# A nanobody interface on citrate lyase subunit beta

An exposed helical surface poses a mixed chemical problem: a binder has to cover its nonpolar side chains while accommodating the charged ones beside them. The target here is a sequence from citrate lyase subunit beta of Enterobacteriaceae, where tyrosine, isoleucine, valine and alanine lie among glutamates and arginines. All structures and outcomes below are predictions from a model, and none has been checked by experiment.

Target sequence: MNPRQIELLHQAYSPTRKEVEHAYEVIAAAEEAESRGLGVVSLNGKMIDGPIIDHARKVVALSASGIRD

Starting nanobody (VHH): QVQLVESGGGLVQPGGSLRLSCAASRSLSFGYIMGWYRQAPGKERESVASHLPFGNKYYADSVKGRFTISRDNAKNTVYLQMNSLKPEDTAVYYCTTFNAVTQERSWGQGTQVTVSS

Co-folded model of the target and the binder:
Amino acid sequence: MNPRQIELLHQAYSPTRKEVEHAYEVIAAAEEAESRGLGVVSLNGKMIDGPIIDHARKVVALSASGIRD
Amino acid sequence: QVQLVESGGGLVQPGGSLRLSCAASRSLSFGYIMGWYRQAPGKERESVASHLPFGNKYYADSVKGRFTISRDNAKNTVYLQMNSLKPEDTAVYYCTTFNAVTQERSWGQGTQVTVSS
């Protein structure tokens, strides 16, 4: 893969700042629920399920390689 | 593991102010969610304030408008400014960090805050 193809893939995978901010909100809500022994996670009055939490963790991991405006 | 040391607790009159500090043993890099919890005798530990990496801050309803969380990255320190203190704020206050990448949490030893006449 040439350098230009690598750069294009980075741009396609980099999360936006809003996506990273929301991902941290989801993770913080999940940690608050776990610390209290709650069976459900809520954020802004909405229930957050396991796949949403898993996605948020992936977004945070991707942000280490860069964040788009 | 991040080691956390709280300070700044004490005895204060109702309406008074205190500032808690939490010194971390290492530089807190991108990915740390920082916060303060408290626990009063006979009660469950409760979240007081959280500081997310991009500057978003969250507060328990009971302290909103009176408490402010902040951080000084140059000093690896997190603060909790507590104003207009009430007897109901009496508790042991714990500093905590959560590494969102590794999913590891660290706790400080706690500092006592007592609000009484």

Numbering is sequential along each chain and follows no antibody scheme. Each variant is made from, and compared with, the best design so far, called the parent.

## CDR3 and the nonpolar patch

V101L+R105K, both in CDR3, makes the modelled interaction stronger. Binder V101 only grazes target V60, whereas the longer leucine packs against it. Binder K105 keeps the arginine's salt bridge to target E31, packs against that residue and adds a hydrogen bond to target S35. Framework Y37 meanwhile moves its hydrogen bond from target S35 to E31. Either change could account for the gain, and both are carried forward.

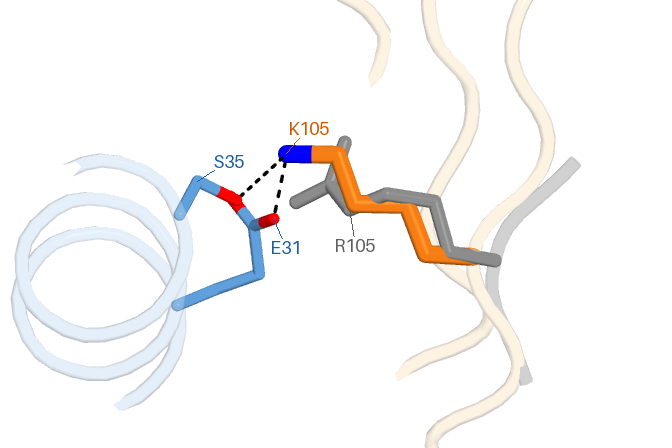
R105K beside target E31 and S35, with the old side chain in gray, the new one in orange and target residues in blue. Here and below, any dashes link polar atoms that lie close in one sampled model; the description keeps to bonds found in a majority of the models.

P53L, in CDR2, ranks far lower and is dropped. The parent's proline rests against target Y24, but with leucine the nanobody has no reliable predicted placement. Proline is compact and restrains the backbone, so the change may disturb both the shape of the loop and its fit against the tyrosine.

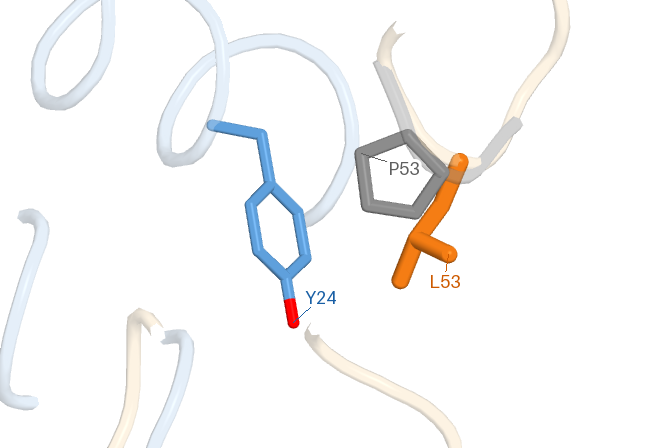
P53L beside target Y24.

With F30P+F98K+L101Y, the modelled interaction gets much weaker. In the parent, binder F30 lies against target Y24, binder F98 against target I27 and E31, and binder L101 against target V60. The variant cannot be placed with confidence. A charge beside the target's isoleucine is one plausible cost, but a proline in CDR1 or a bulkier residue in CDR3 could also contribute.

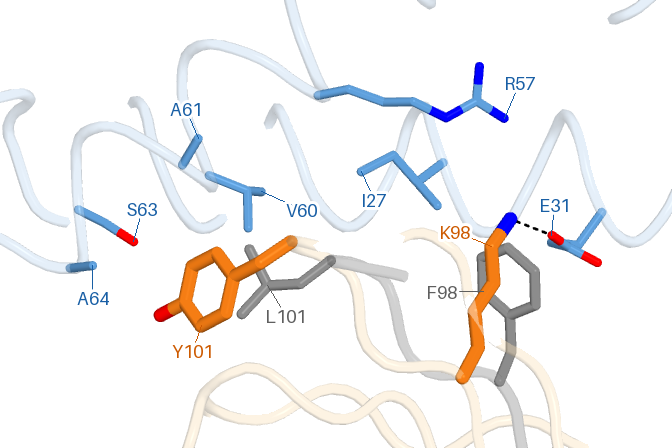
L101Y and F98K with target I27, E31, R57, V60 and neighbouring residues.

F98K+A100Y also ranks far below the parent. The original CDR3 residues both contact target I27, and binder A100 also meets target Y24. No dependable binding geometry emerges once they are replaced. Lysine could in principle pair with target E31, but it probably substitutes poorly for a nonpolar ring, while tyrosine may crowd the alanine's space.

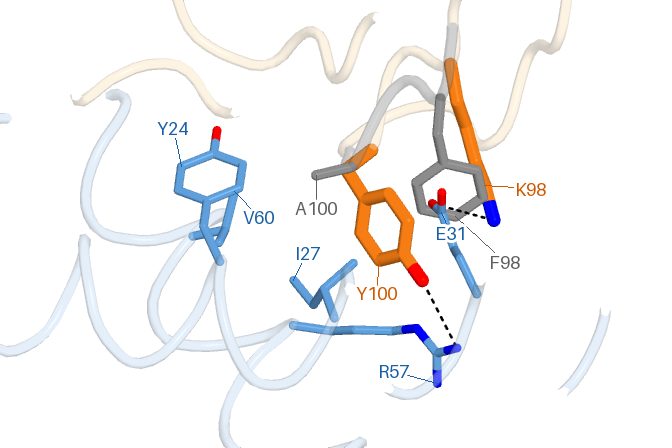
A100Y and F98K with target Y24, I27, E31, R57 and V60.

The CDR1 change I33D greatly weakens the modelled interaction. The parent's isoleucine sits against target Y24 and A28, and the aspartate variant finds no convincing position on the target. The likely reason is that a carboxylate is costly to remove from water, and this largely nonpolar spot offers little compensation.

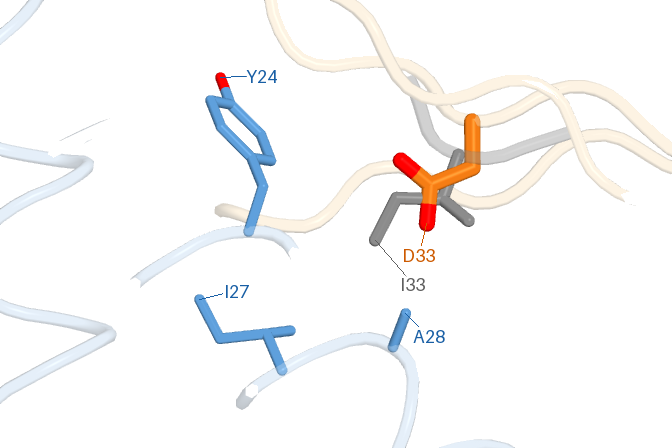
I33D with target Y24, I27 and A28.

## The charged flanks

G31D+Y58E+L101M ranks about level with the parent, which is retained. Binder position 31 only brushes target Y24 as either glycine or aspartate. Binder Y58 packs against target E25 and hydrogen-bonds to it, whereas glutamate puts a like charge nearby. Binder M101 keeps the contact with target V60 and also meets target A61. Nonpolar packing may offset the repulsion, or each change may simply matter little.

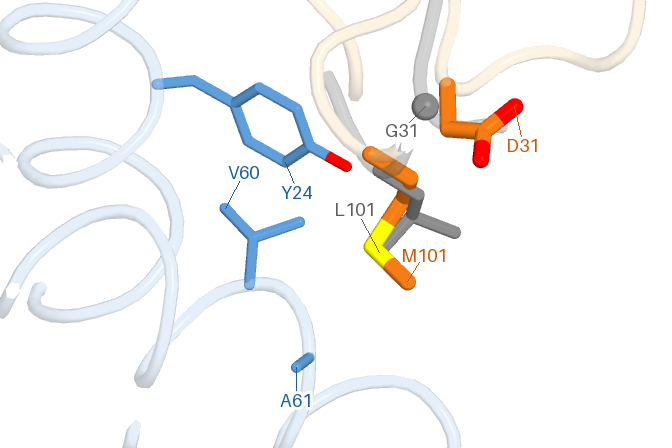
L101M and G31D with target Y24, V60 and A61.

Y58R, in CDR2, ranks higher and becomes the new parent. Where tyrosine offers a hydrogen bond to target E25, arginine forms salt bridges with target E25 and E32 and packs against target E25 and A29. These glutamates lie two helical turns apart, and a long, positively charged side chain appears well suited to the acidic stretch they form.

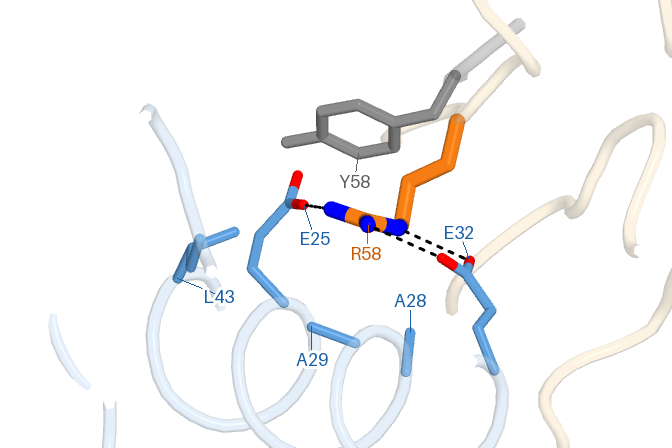
Y58R with target E25, A28, A29, E32 and L43.

F54G+F98D+A100N leaves the modelled interaction far weaker. In the parent, binder F54 covers target R17, V20, E21 and I67, while binder F98 and A100 together cover target Y24, I27 and E31. The variant has no trustworthy predicted arrangement. Removing both aromatic rings and introducing an acid near target E31 could each be costly, but the effects cannot be separated.

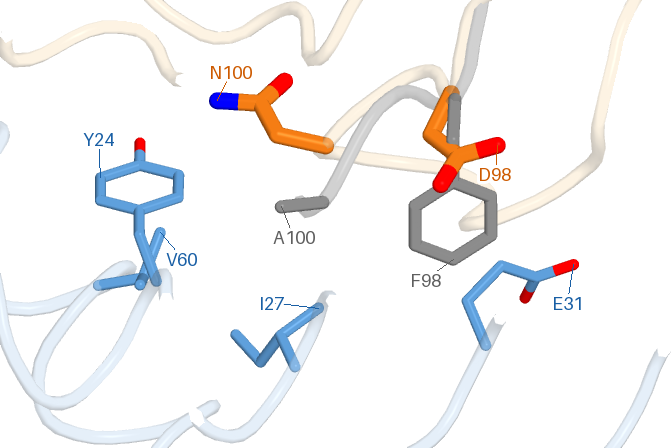
A100N and F98D, with the variant laid onto the parent's pose, beside target Y24, I27, E31 and V60.

Q103R, in CDR3, leaves the ranking essentially unchanged, and the parent stands. Glutamine hydrogen-bonds to target R57 and packs against it. Arginine keeps the packing but trades the hydrogen bond for a close approach of like charges. Arginines can stack against each other when exposed to water, which may explain the tolerance.

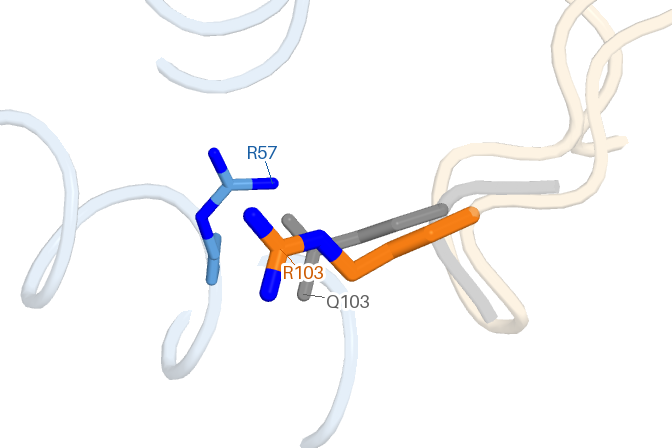
Q103R beside target R57.

With G31H+G55D+Q103R, the modelled interaction gets stronger, and all three changes pass into the parent. Binder H31, like the glycine before it, only skims target Y24, and binder position 55 makes no persistent target contact in either form. Binder R103 again lies against target R57. Packing is lost between binder A100 and target I27, and between binder L101 and target A61. These contacts do not explain the gain. Since Q103R alone is neutral, the benefit presumably involves at least one of the other changes.

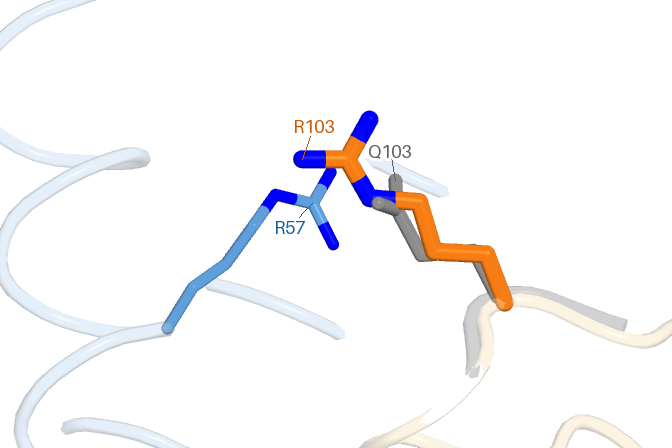
Q103R, as part of G31H+G55D+Q103R, beside target R57.

## CDR2 and CDR3 along the helix face

L52F, in CDR2, ranks lower and is not kept. Both side chains contact target Y24, E25 and A28, but the surroundings shift. Binder H31 gains a hydrogen bond to target Y24, and binder Y37 leaves target S35 to pack and hydrogen-bond with target E32. Binder S47 and R58 lose their packing against target E32 and A29, respectively. The larger ring seems to fit only at the expense of neighbouring contacts.

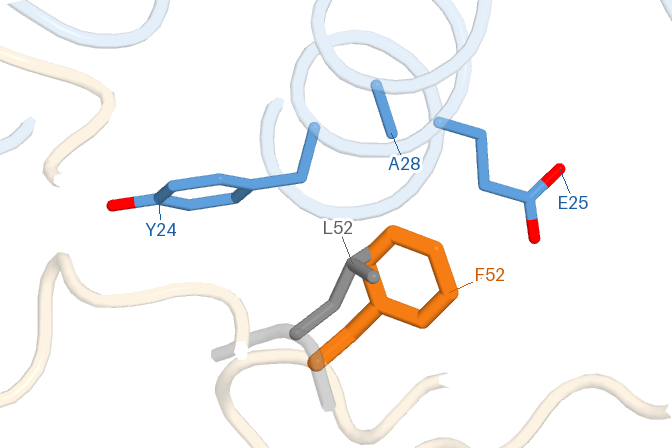
L52F with target Y24, E25 and A28.

P53R+F98E+K105V falls far below the parent in rank. It removes the proline that meets target Y24, the ring over target I27 and E31, and the lysine that bonds to target E31 and S35. The resulting complex is too uncertain for new contacts to be assigned. Plausibly, the new charges suit the nonpolar surface poorly, and target E31 faces an acid while losing its positive partner.

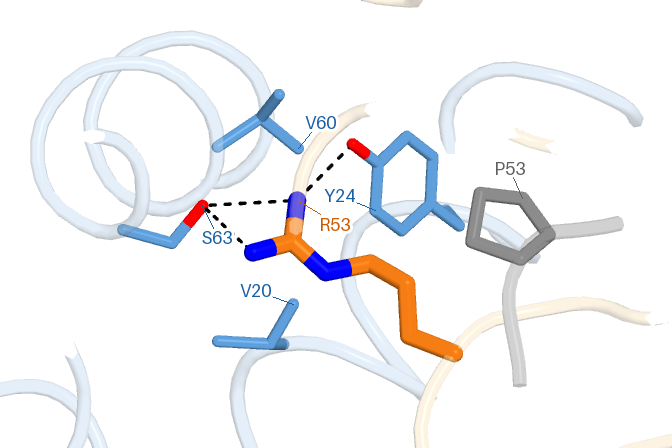
P53R with target V20, Y24, V60 and S63.

L52W+F54L makes the modelled interaction much weaker. Binder W52 still reaches target Y24, E25 and A28, and binder L54 keeps target R17, V20 and E21, adding a backbone hydrogen bond to that arginine. CDR3 gains packing against target I27 and A61 and a salt bridge to target E31. However, binder I33 loses target Y24 and A28, and binder Y37 loses target S35. Tryptophan may wedge its neighbours away from the helix, although F54L could share the responsibility.

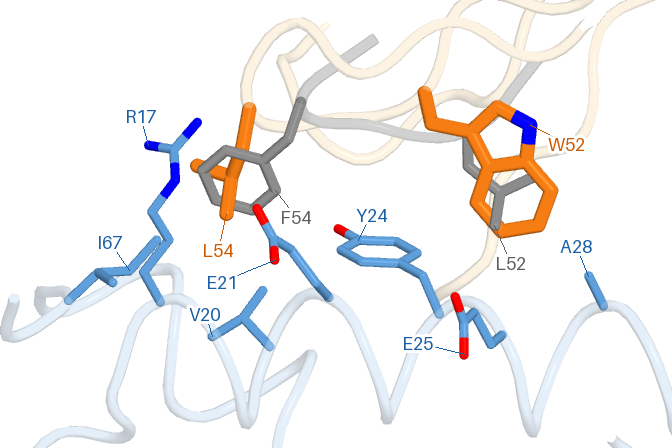
F54L and L52W with target R17, V20, E21, Y24, E25, A28 and I67.

For N56K+A100Y+K105H, the ranking is far lower. Binder K56 replaces a hydrogen bond to target E21 with a salt bridge, and binder Y100 extends beyond target Y24 to I27 and V60. Binder H105 makes only a hydrogen bond to target E31, giving up the salt bridge and the bond to target S35. Binder I33, F98 and L101 lose their packing against target Y24, I27 and V60, respectively. These are the residues that the new tyrosine touches, suggesting that it displaces existing contacts.

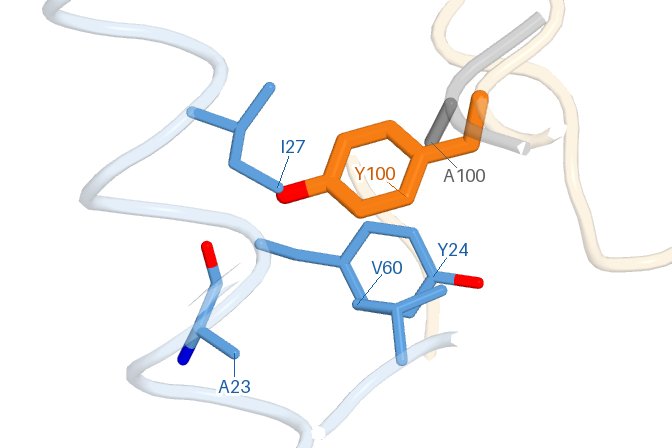
A100Y with target A23, Y24, I27 and V60.

The modelled interaction weakens sharply with L52V+P53L+F54L. Binder V52 holds target Y24 but no longer reaches target E25 or A28, and binder L54 retains only target E21. Binder L53 touches target V20 as well as Y24, and binder H31 gains a hydrogen bond to that tyrosine. The CDR2 segment stays hydrophobic yet covers less of the helix, which suggests that side-chain shape matters here.

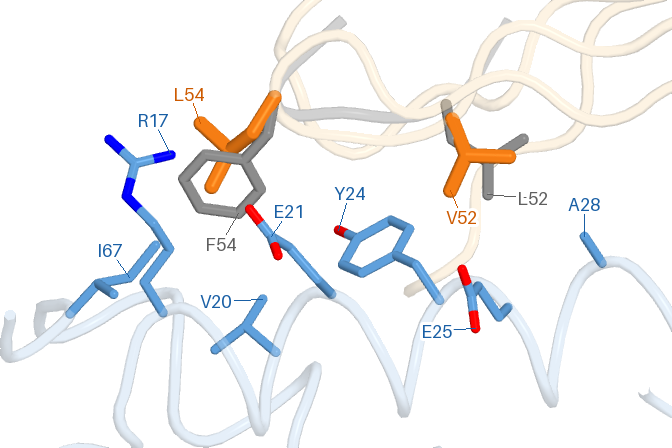
L52V and F54L with target R17, V20, E21, Y24, E25, A28 and I67.

L52A+R103G ranks much lower than the parent. Alanine gives up the leucine's packing against target Y24, E25 and A28, leaving only a glancing contact with the tyrosine. Glycine abandons target R57, while binder N56 picks up packing against target E25. A gap at binder position 52 is a likely cost, and a more flexible CDR3 may add to it.

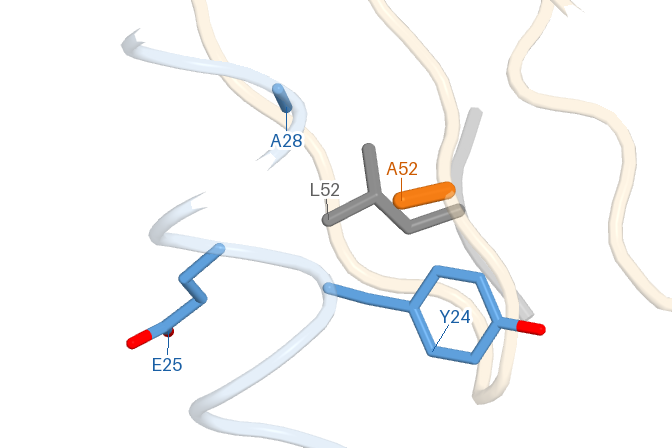
L52A with target Y24, E25 and A28.

H31G+L52A likewise gives a far weaker modelled interaction. Binder position 31 stays marginal to target Y24, while binder A52 packs against that tyrosine but loses target E25 and A28. Binder I33 and A100 gain contact with target I27, and binder N56 hydrogen-bonds to the backbone of target E21. The recurrence of L52A points to lost leucine packing, although reverting binder H31 may also undo part of an earlier gain.

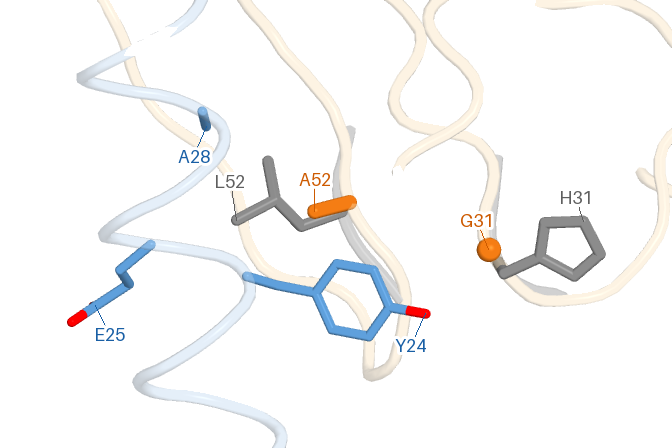
L52A and H31G with target Y24, E25 and A28.

S50G+L52Y+L101E ranks far lower, leaving the parent in place. Binder position 50 loses its faint contact with target E32, and binder Y52 meets target Y24 and A28 but not E25. Binder E101 merely grazes target V60 and A64, where leucine packs against the valine. Binder Y37 and R58 also lose target S35 and A29, as they do with L52F. An oversized ring and a charge beside a nonpolar surface may both contribute.

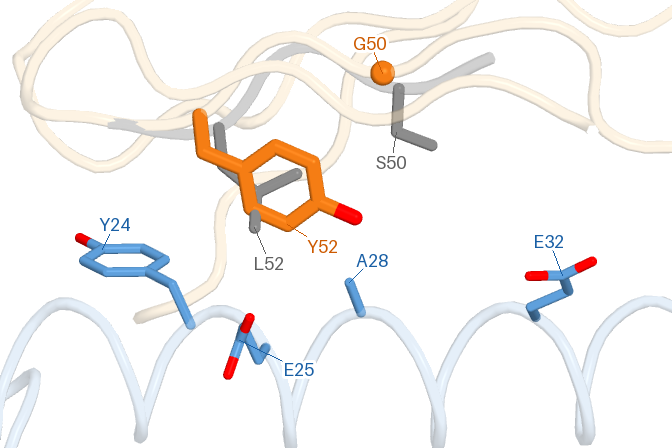
L52Y and S50G with target Y24, E25, A28 and E32.

## The whole interface

The best design overall is G31H+G55D+Y58R+V101L+Q103R+R105K. It ranks far higher than the starting nanobody, and its interface is predicted with confidence. The framework contributes alongside the loops: binder Y37 and S47 pack against target S35 and E32, binder E44 forms a salt bridge with target R36, and binder R45 hydrogen-bonds to the backbone of target S35.

Final sequence: QVQLVESGGGLVQPGGSLRLSCAASRSLSFHYIMGWYRQAPGKERESVASHLPFDNKRYADSVKGRFTISRDNAKNTVYLQMNSLKPEDTAVYYCTTFNALTREKSWGQGTQVTVSS

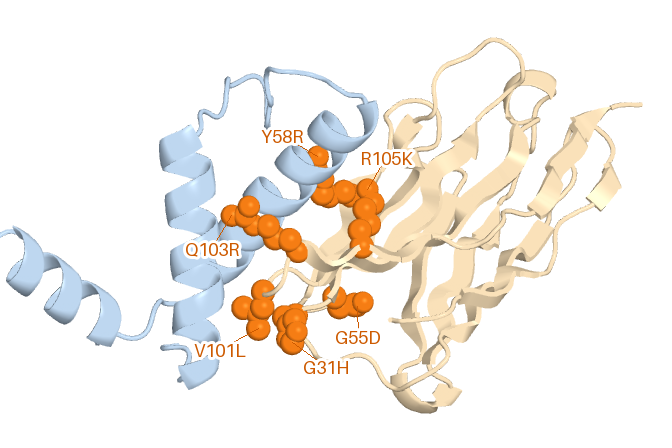
The final complex, with the target in pale blue, the binder in pale orange and side chains that differ from the start as orange spheres.

The predictions favor a closely fitted nonpolar surface over target V20, Y24, I27 and A28, supplied by binder I33, L52, P53, F54, F98 and A100. Single changes support isoleucine at 33, leucine at 52 and proline at 53, and every variant with a larger or smaller residue at 52 ranks lower. The case for aromatic rings at 54 and 98 and a small side chain at 100 rests on combined changes.

Around this core, the predictions favor long, positive side chains facing the target's glutamates. The clearest case is binder R58 near target E25 and E32. Binder K105 at target E31 is favored jointly with binder L101 at target V60. Binder H31, D55 and R103 help as a set, for reasons the contacts leave open. The changes to avoid are those that put charge into the nonpolar core, shrink its side chains, or add bulk that displaces neighbouring contacts.